# Reading an antibody interface on nuclear transport factor 2

## The surface under the binder

The target is nuclear transport factor 2 (NTF2) from the mudskipper *Periophthalmus magnuspinnatus*, a small protein best known for carrying Ran into the nucleus. The binder is an antibody Fv, a VH domain paired with a VL domain. It covers a patch made of helices and strands. The helical part offers V14, F18, R20, Y21, N24, L25, D27 and L36, and the strands add V69, H70, V71 and W116. The patch is therefore mixed: greasy and aromatic in places, with a positive charge at R20 and a negative one at D27.

Target sequence: MFSQKQHQEEAQQVGSQFVRYYYNLFDTDRQQLQNLYTPESLLYWHGEVCRGSTQISSGITNLPFNKIVHVITTDDHQLTPQNYILSMVIGQLQMDSNRPVNFHETFLLKKESQSWMLINQAFRFTS

Starting binder, VH then VL: VH: QVQLLESGAVLARPGTSVKISCKASGFTFTYGVTHWVKQRPGQGLEWIGGNIEAFGATMYDPKFQGRVTITADTSTSTVFMELSSLRSEDTAVYYCARDGKSDLAYWGQGTLVTVSS VL: DIQMTQSPSSLSASVGDRVTITCKASQDVYNYLSWYQQKPEKAPKSLIYYAKNLADGVPSRFSGSGSGTDYTLTISSLQPEDFATYYCLQDRYFPYTFGGGTKVEIK

Predicted structure:
């Protein structure tokens, strides 16, 4: 039995690499994130919904800051029964020169052909 | 586990282009980034750029923007770097490197590109 | 671009010596700081990632420390195979940037 443990460890590795590159791109050139999304992708930003790559990319690009830094405190990743990767991130972010604030973000990744696509995403500041 | 094999050394004339390859083997081409790093003779390491296949994105150091093109063929687990308008200062070893637990965890053997008139 | 200032640029040491190499970033890199070893005509080899974690197969005489902008690689007891050039790398922000390197030579 090639183990469920081995597949979960791979999902943890892939998920961790994904969130590192996601935030690196977000913090350096967030316009390049557009290709992660599909027409069916959903981003919940504090309960407000963006759907599809165009609306999601526009929302991210138009966020009201010039400089942002994400720092991951904890990330958890698991393989779902449908072979998606469910990722959860807790961390701090700093927009411009403002005080750092805590955030939570969740990602659901689906492998389509040779690429992982971000199909569900939810973000919230936390106190 | 992951082994990276680069294409062979190139002798090129100024003004021409070179395309070098980096093939991953011994493991399924995984989610991550393949980077290219330049090292001129007797000099340090310089990051050129990276192909972020999962996002359909390629990042370049601005110093190389416009002359370097990094592409990938996931069906063959191969990443390519093409450098155009070659000059003498492009004489260097070009490494590919791939992420693992950390960025640039696995390295190819290097490809020597020599540009001479 | 984040500038990485590595010191010293070279040092001479004997087998058994404790060696310390430092790397200073022009801004906080939040422990996204890696260390690499390169022997002549060989590819670099990963030693330390995320400031303090040993890469697979790296002897325990290697250690990383630091935070913020100041980071250190330590070799607690230098061995003959440790004579090489060492590089730091910040891997938090694109473009990634290397330090200038530290050549460790036999005395």
């Amino acid at each position: 039995m090639f183990s469920q443990k081995q597949h979960q460890e791979e999902a943890q590795q892939v998920g961790s690499q994904f969130v590192r590159y996601y935030y690196n791109l977000f913090d350096t050139d967030r316009q390049q994130l557009q290709n992660l999304y599909t027409p069916e992708s959903l981003l919940y930003w504090h309960g407000e919904v963006c759907r599809g790559s165009t609306q999601i990319s526009s929302g991210i690009t138009n966020l009201p800051f010039n400089k942002i830094v994400h720092v991951i405190t904890t990330d958890d990743h698991q393989l779902t029964p449908q072979n998606y990767i469910l990722s959860m991130v807790i961390g701090q972010l700093q927009m411009d020169s403002n005080r750092p604030v805590n955030f939570h973000e969740t990602f659901l990744l689906k492998k389509e052909s040779q690429s992982w696509m971000l199909i569900n995403q939810a973000f919230r500041f936390t106190s | 586990q992951v082994q990276l094999l680069e294409s062979g050394a190139v002798l090129a004339r100024p003004g021409t282009s070179v395309k070098i390859s980096c093939k991953a083997s011994g493991f399924t081409f995984t989610y991550g980034v393949t980077h290219w790093v330049k090292q001129r003779p007797g000099q340090g390491l310089e990051w050129i750029g990276g192909n972020i296949e999962a996002f359909g994105a390629t990042m370049y150091d601005p110093k190389f923007q416009g002359r370097v093109t990094i592409t990938a063929d996931t069906s063959t687990s191969t990443v390519f770097m093409e450098l155009s308008s070659l000059r003498s200062e492009d004489t260097a070893v070009y490494y590919c490197a791939r992420d693992g637990k950390s960025d640039l965890a696995y390295w190819g053997q290097g490809t020597l590109v020599t540009v001479s008139s | 671009d984040i500038q990485m200032t590595q010191s010293p640029s070279s040092l001479s040491a004997s087998v058994g010596d404790r060696v310390t190499i430092t790397c200073k970033a022009s801004q906080d890199v939040y422990n996204y700081l890696s260390w690499y070893q390169q022997k002549p005509e060989k590819a670099p080899k990963s030693l330390i990632y995320y400031a303090k974690n040993l890469a697979d197969g790296v002897p325990s005489r290697f250690s990383g420390s630091g935070s913020g902008t100041d980071y250190t690689l330590t070799i607690s007891s230098l061995q003959p195979e440790d004579f090489a050039t060492y590089y730091c790398l910040q891997d938090r922000y694109f473009p990634y940037t290397f330090g200038g390197g530290t050549k460790v030579e036999i005395k």

Residues are numbered sequentially along each chain. In the starting model, VH F55 sits among F18, Y21, L25 and L36, while VH Y31 lies against V14 and W116. VH D103 and VL D91 both form salt bridges with R20, and VL R92 forms one with D27. VL F94 rests on Y21, N24 and L25.

All structures here are computed, and every "better" or "worse" reflects a prediction, not a measured affinity. Each design is compared with the parent sequence, meaning the best one so far.

## CDR-L3 and CDR-H2 near L25

The first design carries the substitution VL F94→L. Predicted outcome: a large loss of affinity. F94 is the CDR-L3 ring that touches Y21, N24 and L25, and the model finds no dependable placement for L94. Leucine is greasy too, but it is smaller and has no ring, so it probably fills this spot less well. The parent sequence stays as it was.

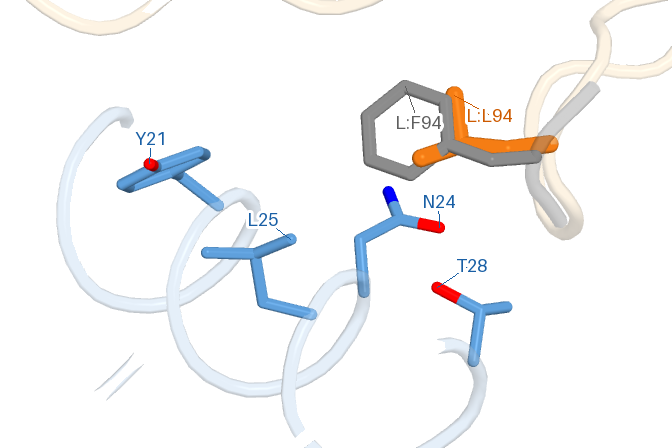
VL F94→L near target Y21, N24, L25 and T28, with the old side chain in gray, the new one in orange and the target in blue. Here and below, any dashes link polar atoms that lie close in one sampled model; a bond that most other predictions lack is treated as absent in the text.

The next design makes VH T58→Y, in CDR-H2. Its predicted binding is worse than that of the parent sequence, which is kept. T58 has no lasting contact with the target, and Y58 cannot be placed reliably. The contacts therefore don't explain the result; one possibility is that the much larger side chain disturbs its surroundings.

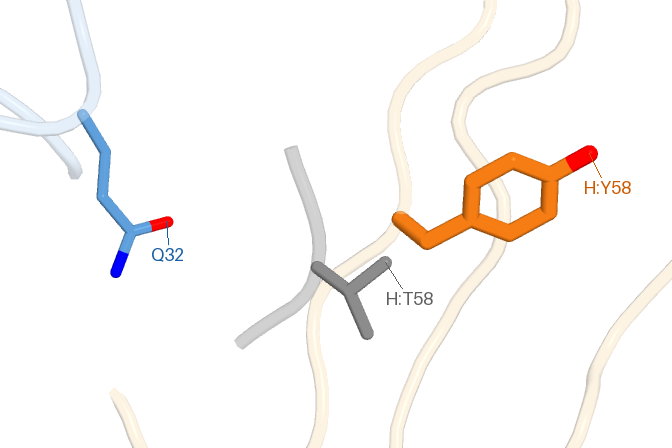
VH T58→Y, with target Q32.

A third design combines VH A57→L in CDR-H2 with VL Y93→L in CDR-L3. Per the model, the pair probably boosts affinity for the target, and it becomes the new parent sequence. A57 makes no lasting contact, whereas L57 lightly brushes L25, Q32, N35 and L36. At the other site, Y93 grazes N24, T28 and V69, and L93 settles against D27. VH D99 also gains a hydrogen bond to Q17. Extra greasy surface near L25 and L36 may help, but the two substitutions are not tested apart, so neither can claim the gain.

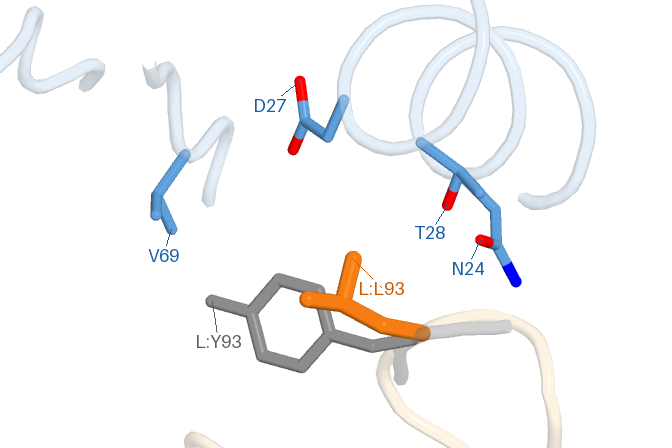
VL Y93→L, with target N24, D27, T28 and V69.

VL F94→L now returns in the new background. In this computational screen it is predicted to weaken binding, again by a large margin, and it is not carried forward. F94 still touches Y21, N24 and L25, and its backbone now hydrogen-bonds to N24. L94 again has no trustworthy placement. The loss of the ring remains the likeliest reason.

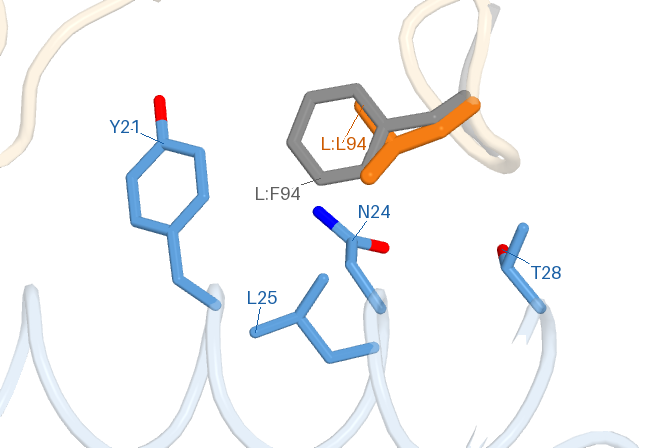
VL F94→L in the updated background, with target Y21, N24, L25 and T28.

## From CDR-H1 back to the L25 region

The next design pairs two CDR-H1 substitutions, VH Y31→F and VH H35→T. If they were made, binding would probably be badly compromised, so the parent sequence stands. Y31 lies against V14 and W116, and H35 just reaches Y21. Neither replacement is placed with confidence. Phenylalanine lacks tyrosine's hydroxyl and threonine is smaller than histidine, so either change could contribute; the pair cannot say which matters more.

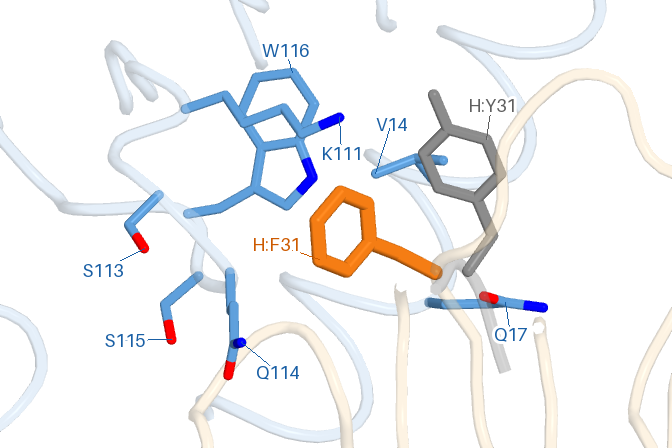
VH Y31→F, with target V14, K111 and W116 among the residues drawn.

VL F94→Y keeps the ring and adds a hydroxyl. Predicted outcome: a large loss of affinity, and the substitution is dropped. F94 has the same neighbors as before, Y21, N24 and L25, but the model is unsure where Y94 goes. Since the ring itself is retained, the added polar group is the probable difficulty.

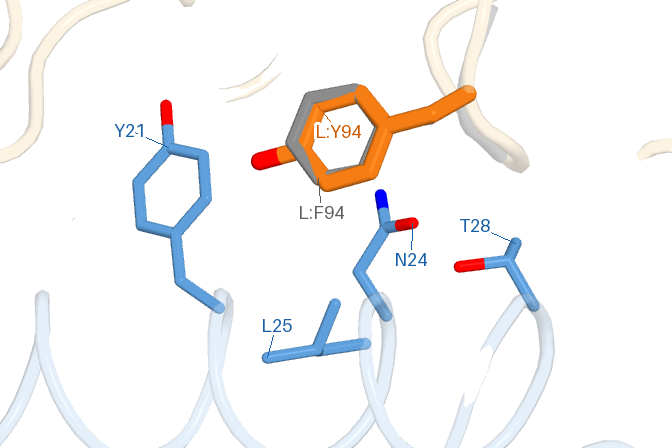
VL F94→Y, with target Y21, N24, L25 and T28.

Next comes VH L57→K. Predicted binding is worse than that of the parent sequence, which remains in place. K57 does find partners: it lies against L25 and Q32 and hydrogen-bonds to Q32. VH F29 also reaches E10. However, the light touch on L36 disappears, and VL R92 loses its side-chain hydrogen bond to the backbone of H70. A charged side chain is probably a poorer match than leucine for the greasy L25 and L36.

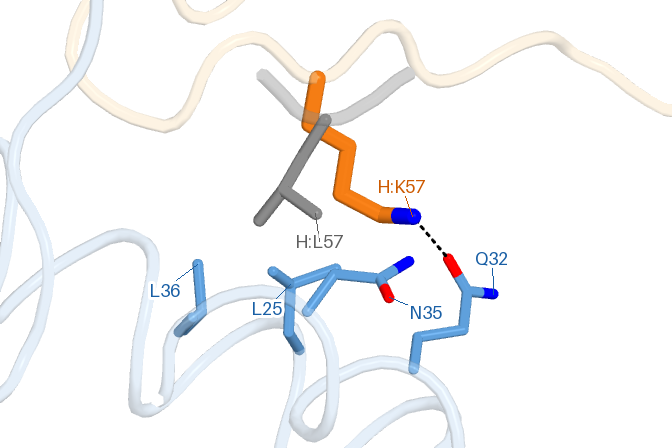
VH L57→K, with target L25, Q32, N35 and L36.

## The VL loops over V69, V71 and N24

In CDR-L1, one design makes VL Y30→M. Per the model, this probably lowers affinity for the target, and the parent sequence is unchanged. Y30 covers both V69 and V71, but M30 covers only V71. Elsewhere, VH Y31 trades W116 for E10, and VL R92 loses both its salt bridge with D27 and its hydrogen bond to the H70 backbone. Methionine is greasy but has no flat ring, which may be why it covers less of the valine pair.

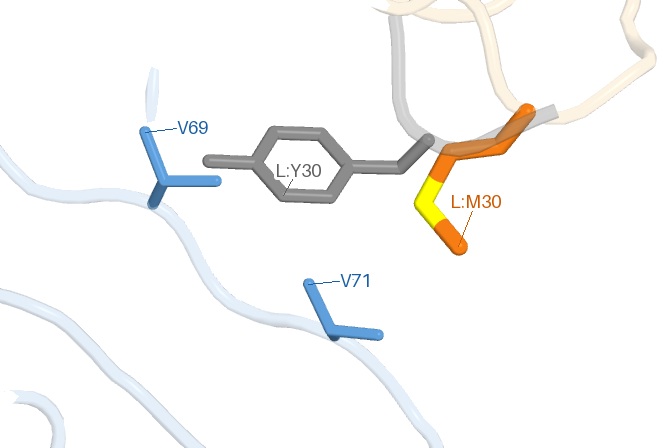
VL Y30→M, with target V69 and V71.

VL Y96→R falls in CDR-L3. In the computational screen it is predicted to weaken binding greatly, and it goes no further. Y96 hydrogen-bonds to N24, while R96 has no reliable placement. Arginine brings a positive charge to a surface that already presents R20, which may be unwelcome.

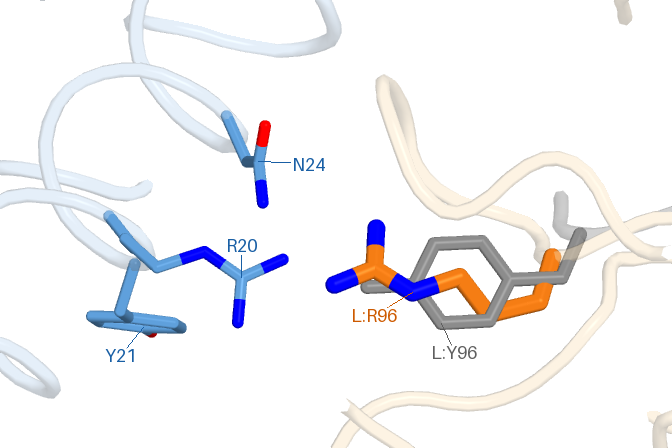
VL Y96→R, with target R20, Y21 and N24.

The following design joins VL R92→W and VL F94→E. If both were made, binding would probably be severely compromised, and the parent sequence holds. R92 has a salt bridge with D27, a side-chain hydrogen bond to the backbone of H70 and a backbone hydrogen bond to N24. F94 keeps its usual neighbors. Neither new residue is placed with confidence. Tryptophan cannot replace the salt bridge, and glutamate puts a charge where a greasy ring sat, but the shares of the loss cannot be separated.

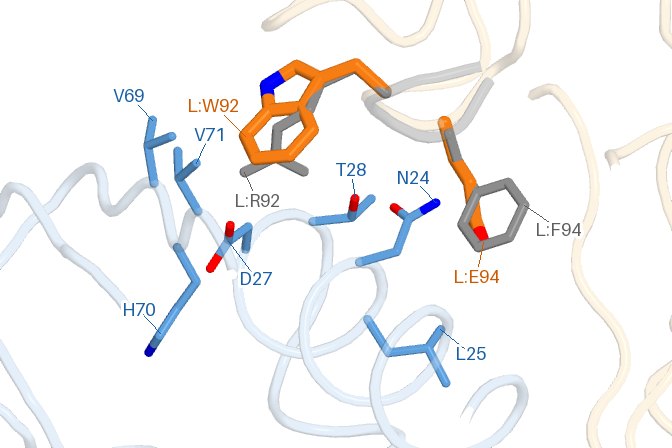
VL R92→W and VL F94→E laid onto the earlier design's pose, with target N24, L25, D27 and H70 among the residues drawn.

## Around R20 and along CDR-L3

VL D91→W changes a CDR-L3 residue that faces R20. Predicted outcome: a large gain of affinity, and W91 enters the parent sequence. D91 makes a salt bridge and a backbone hydrogen bond to R20; W91 gives up both and lies against R20 instead. VH F55 gains V14 and Q17 but loses L36, and VH D99 loses its hydrogen bond to Q17. A broad aromatic ring can stack well on a positively charged side chain, and VH D103 still supplies R20 with a negative partner. That may be why the lost salt bridge is affordable.

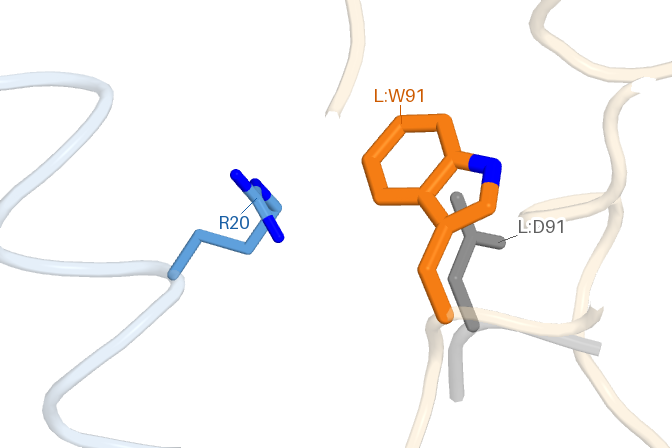
VL D91→W, with target R20.

VL F94→L is tried once more, now alongside W91. Predicted binding is worse than that of the parent sequence, though by less than before, and F94 stays. Here L94 can be placed: it keeps T28 but loses Y21, N24 and the backbone hydrogen bond to N24. New contacts elsewhere, from VH F29 to Q13, VH F55 to L36 and VH M59 to Y21, do not make up for this in the prediction. The smaller, ringless side chain is again the likely cause.

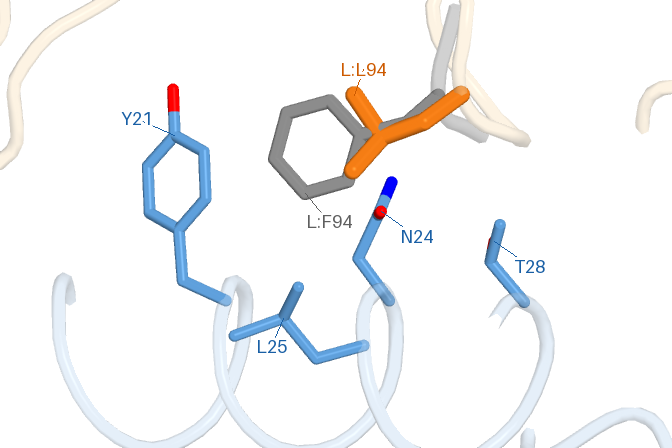
VL F94→L alongside W91, with target Y21, N24, L25 and T28.

Another design pairs VL L93→R with VL F94→Y. Per the model, the pair probably lowers affinity sharply, and the parent sequence is kept. R93 touches D27 and T28 and hydrogen-bonds to the backbone of I68, while Y94 retains Y21, N24 and its backbone hydrogen bond. VH F29 gains Q13. Against this, VH D103 loses its hydrogen bond to Y21, and VL Y32 comes away from R20. These shifts hardly account for so large a drop, and the pair leaves the blame undivided.

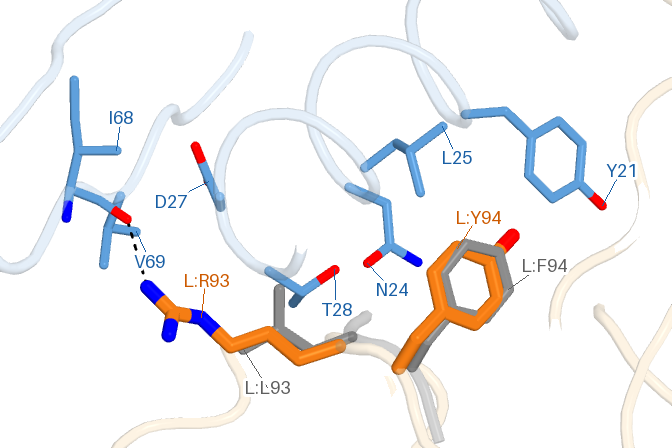
VL L93→R and VL F94→Y, with target Y21, N24, D27, T28 and I68 among the residues drawn.

VL Y32→M in CDR-L1 then comes together with VL L93→Q. In the computational screen, they are predicted to weaken binding greatly, so neither is adopted. Y32 lies against R20, but M32 only skims it. Q93 touches T28, and VL R92 loses its backbone hydrogen bond to N24. Losing an aromatic ring beside R20 may be part of the reason, though position 93 changes as well.

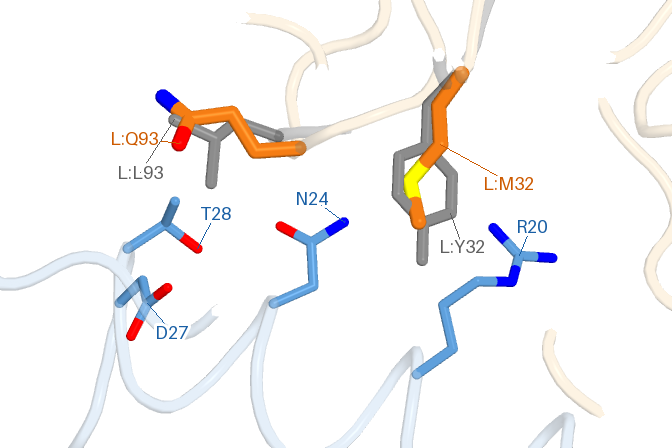
VL Y32→M and VL L93→Q, with target R20, N24, D27 and T28.

The next pair is VH L57→F and VL Y32→W. If both were made, binding would probably be heavily compromised, and the parent sequence survives. L57 sits on L25 and L36; F57 sits on L25 and Q32. W32 still lies against R20. VH F55 picks up L36 but loses V14. The bulkier F57 may crowd its surroundings, but the effect of W32 is not isolated.

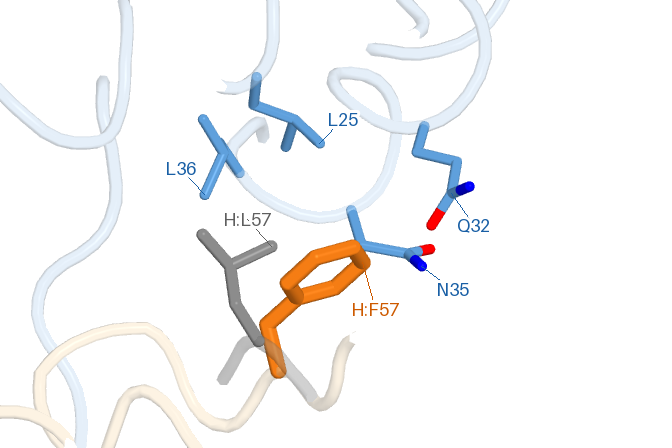
VH L57→F, with target L25, Q32, N35 and L36.

## CDR-H3 and CDR-H1

VH D103→H alters CDR-H3. Predicted outcome: a loss of affinity, and D103 is retained. D103 forms a salt bridge with R20 and a hydrogen bond to Y21. H103 keeps a hydrogen bond to Y21 and lies against it, but the salt bridge is gone. VL Y50 gains a hydrogen bond to R20, while VL Y32 and W91 both leave it. VL W91 and R92 also rearrange their hydrogen bonds to N24. Histidine has no negative charge to offer R20, which probably matters most.

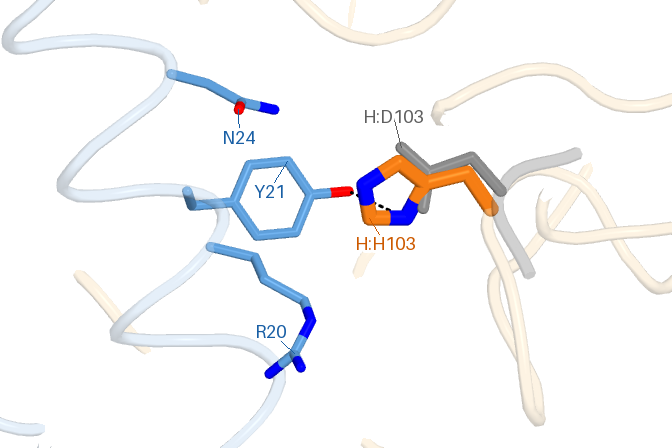
VH D103→H, with target R20, Y21 and N24.

VH F29→Y adds a hydroxyl to a CDR-H1 ring. Predicted binding is better than that of the parent sequence, and Y29 is adopted. F29 has no lasting contact in the parent model, whereas Y29 lies against Q13. Tyrosine's partly polar ring may suit a polar glutamine better than phenylalanine does.

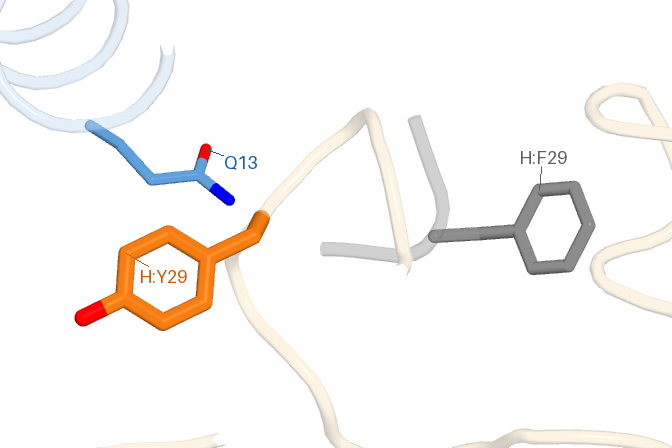
VH F29→Y, with the old binder laid onto the new pose and target Q13 drawn.

This last design is the overall best, and its predicted gain over the starting binder is large. It carries VH F29→Y and A57→L, and VL D91→W and Y93→L.

Final binder, VH then VL: VH: QVQLLESGAVLARPGTSVKISCKASGFTYTYGVTHWVKQRPGQGLEWIGGNIEAFGLTMYDPKFQGRVTITADTSTSTVFMELSSLRSEDTAVYYCARDGKSDLAYWGQGTLVTVSS VL: DIQMTQSPSSLSASVGDRVTITCKASQDVYNYLSWYQQKPEKAPKSLIYYAKNLADGVPSRFSGSGSGTDYTLTISSLQPEDFATYYCLQWRLFPYTFGGGTKVEIK

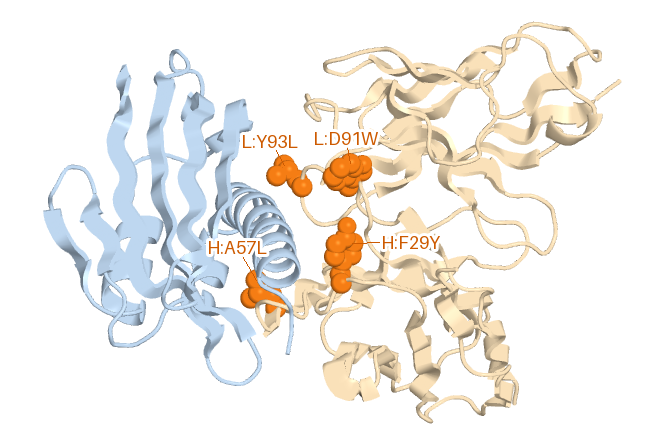
The whole final complex, with the target in pale blue, the binder in pale orange and the side chains that differ from the start as orange spheres.

## What this target wants from a binder

The predictions favor an aromatic, greasy center with a few well-placed charges. VL position 94 is the clearest case. Phenylalanine is preferred beside Y21 and N24; leucine loses in every background tried, and tyrosine loses on its own. Glutamate also fares badly there, though only alongside a change at R92.

Around R20, the predictions favor tryptophan at VL 91 and a negative charge at VH 103, where histidine falls short. Tyrosine at VL 32 is worth keeping, but both of its replacements were tested with other changes. Arginine at VL 92 suits D27 and the H70 backbone, with the same caution.

Near L25 and L36, VH 57 favors leucine. Lysine is worse on its own, phenylalanine is worse in a pair, and the advantage over alanine also comes from a pair. Next door, threonine at VH 58 is better left small. Leucine at VL 93 belongs to a winning pair, but its own effect is unproven.

At the edges, tyrosine is favored at VL 30 over V69 and V71, at VL 96 near N24, and at VH 29 near Q13. VH Y31 and H35 are best kept together until each is tested alone. What to avoid is trading a fitted ring for a smaller or charged side chain, or removing the negative partner that R20 keeps at VH 103.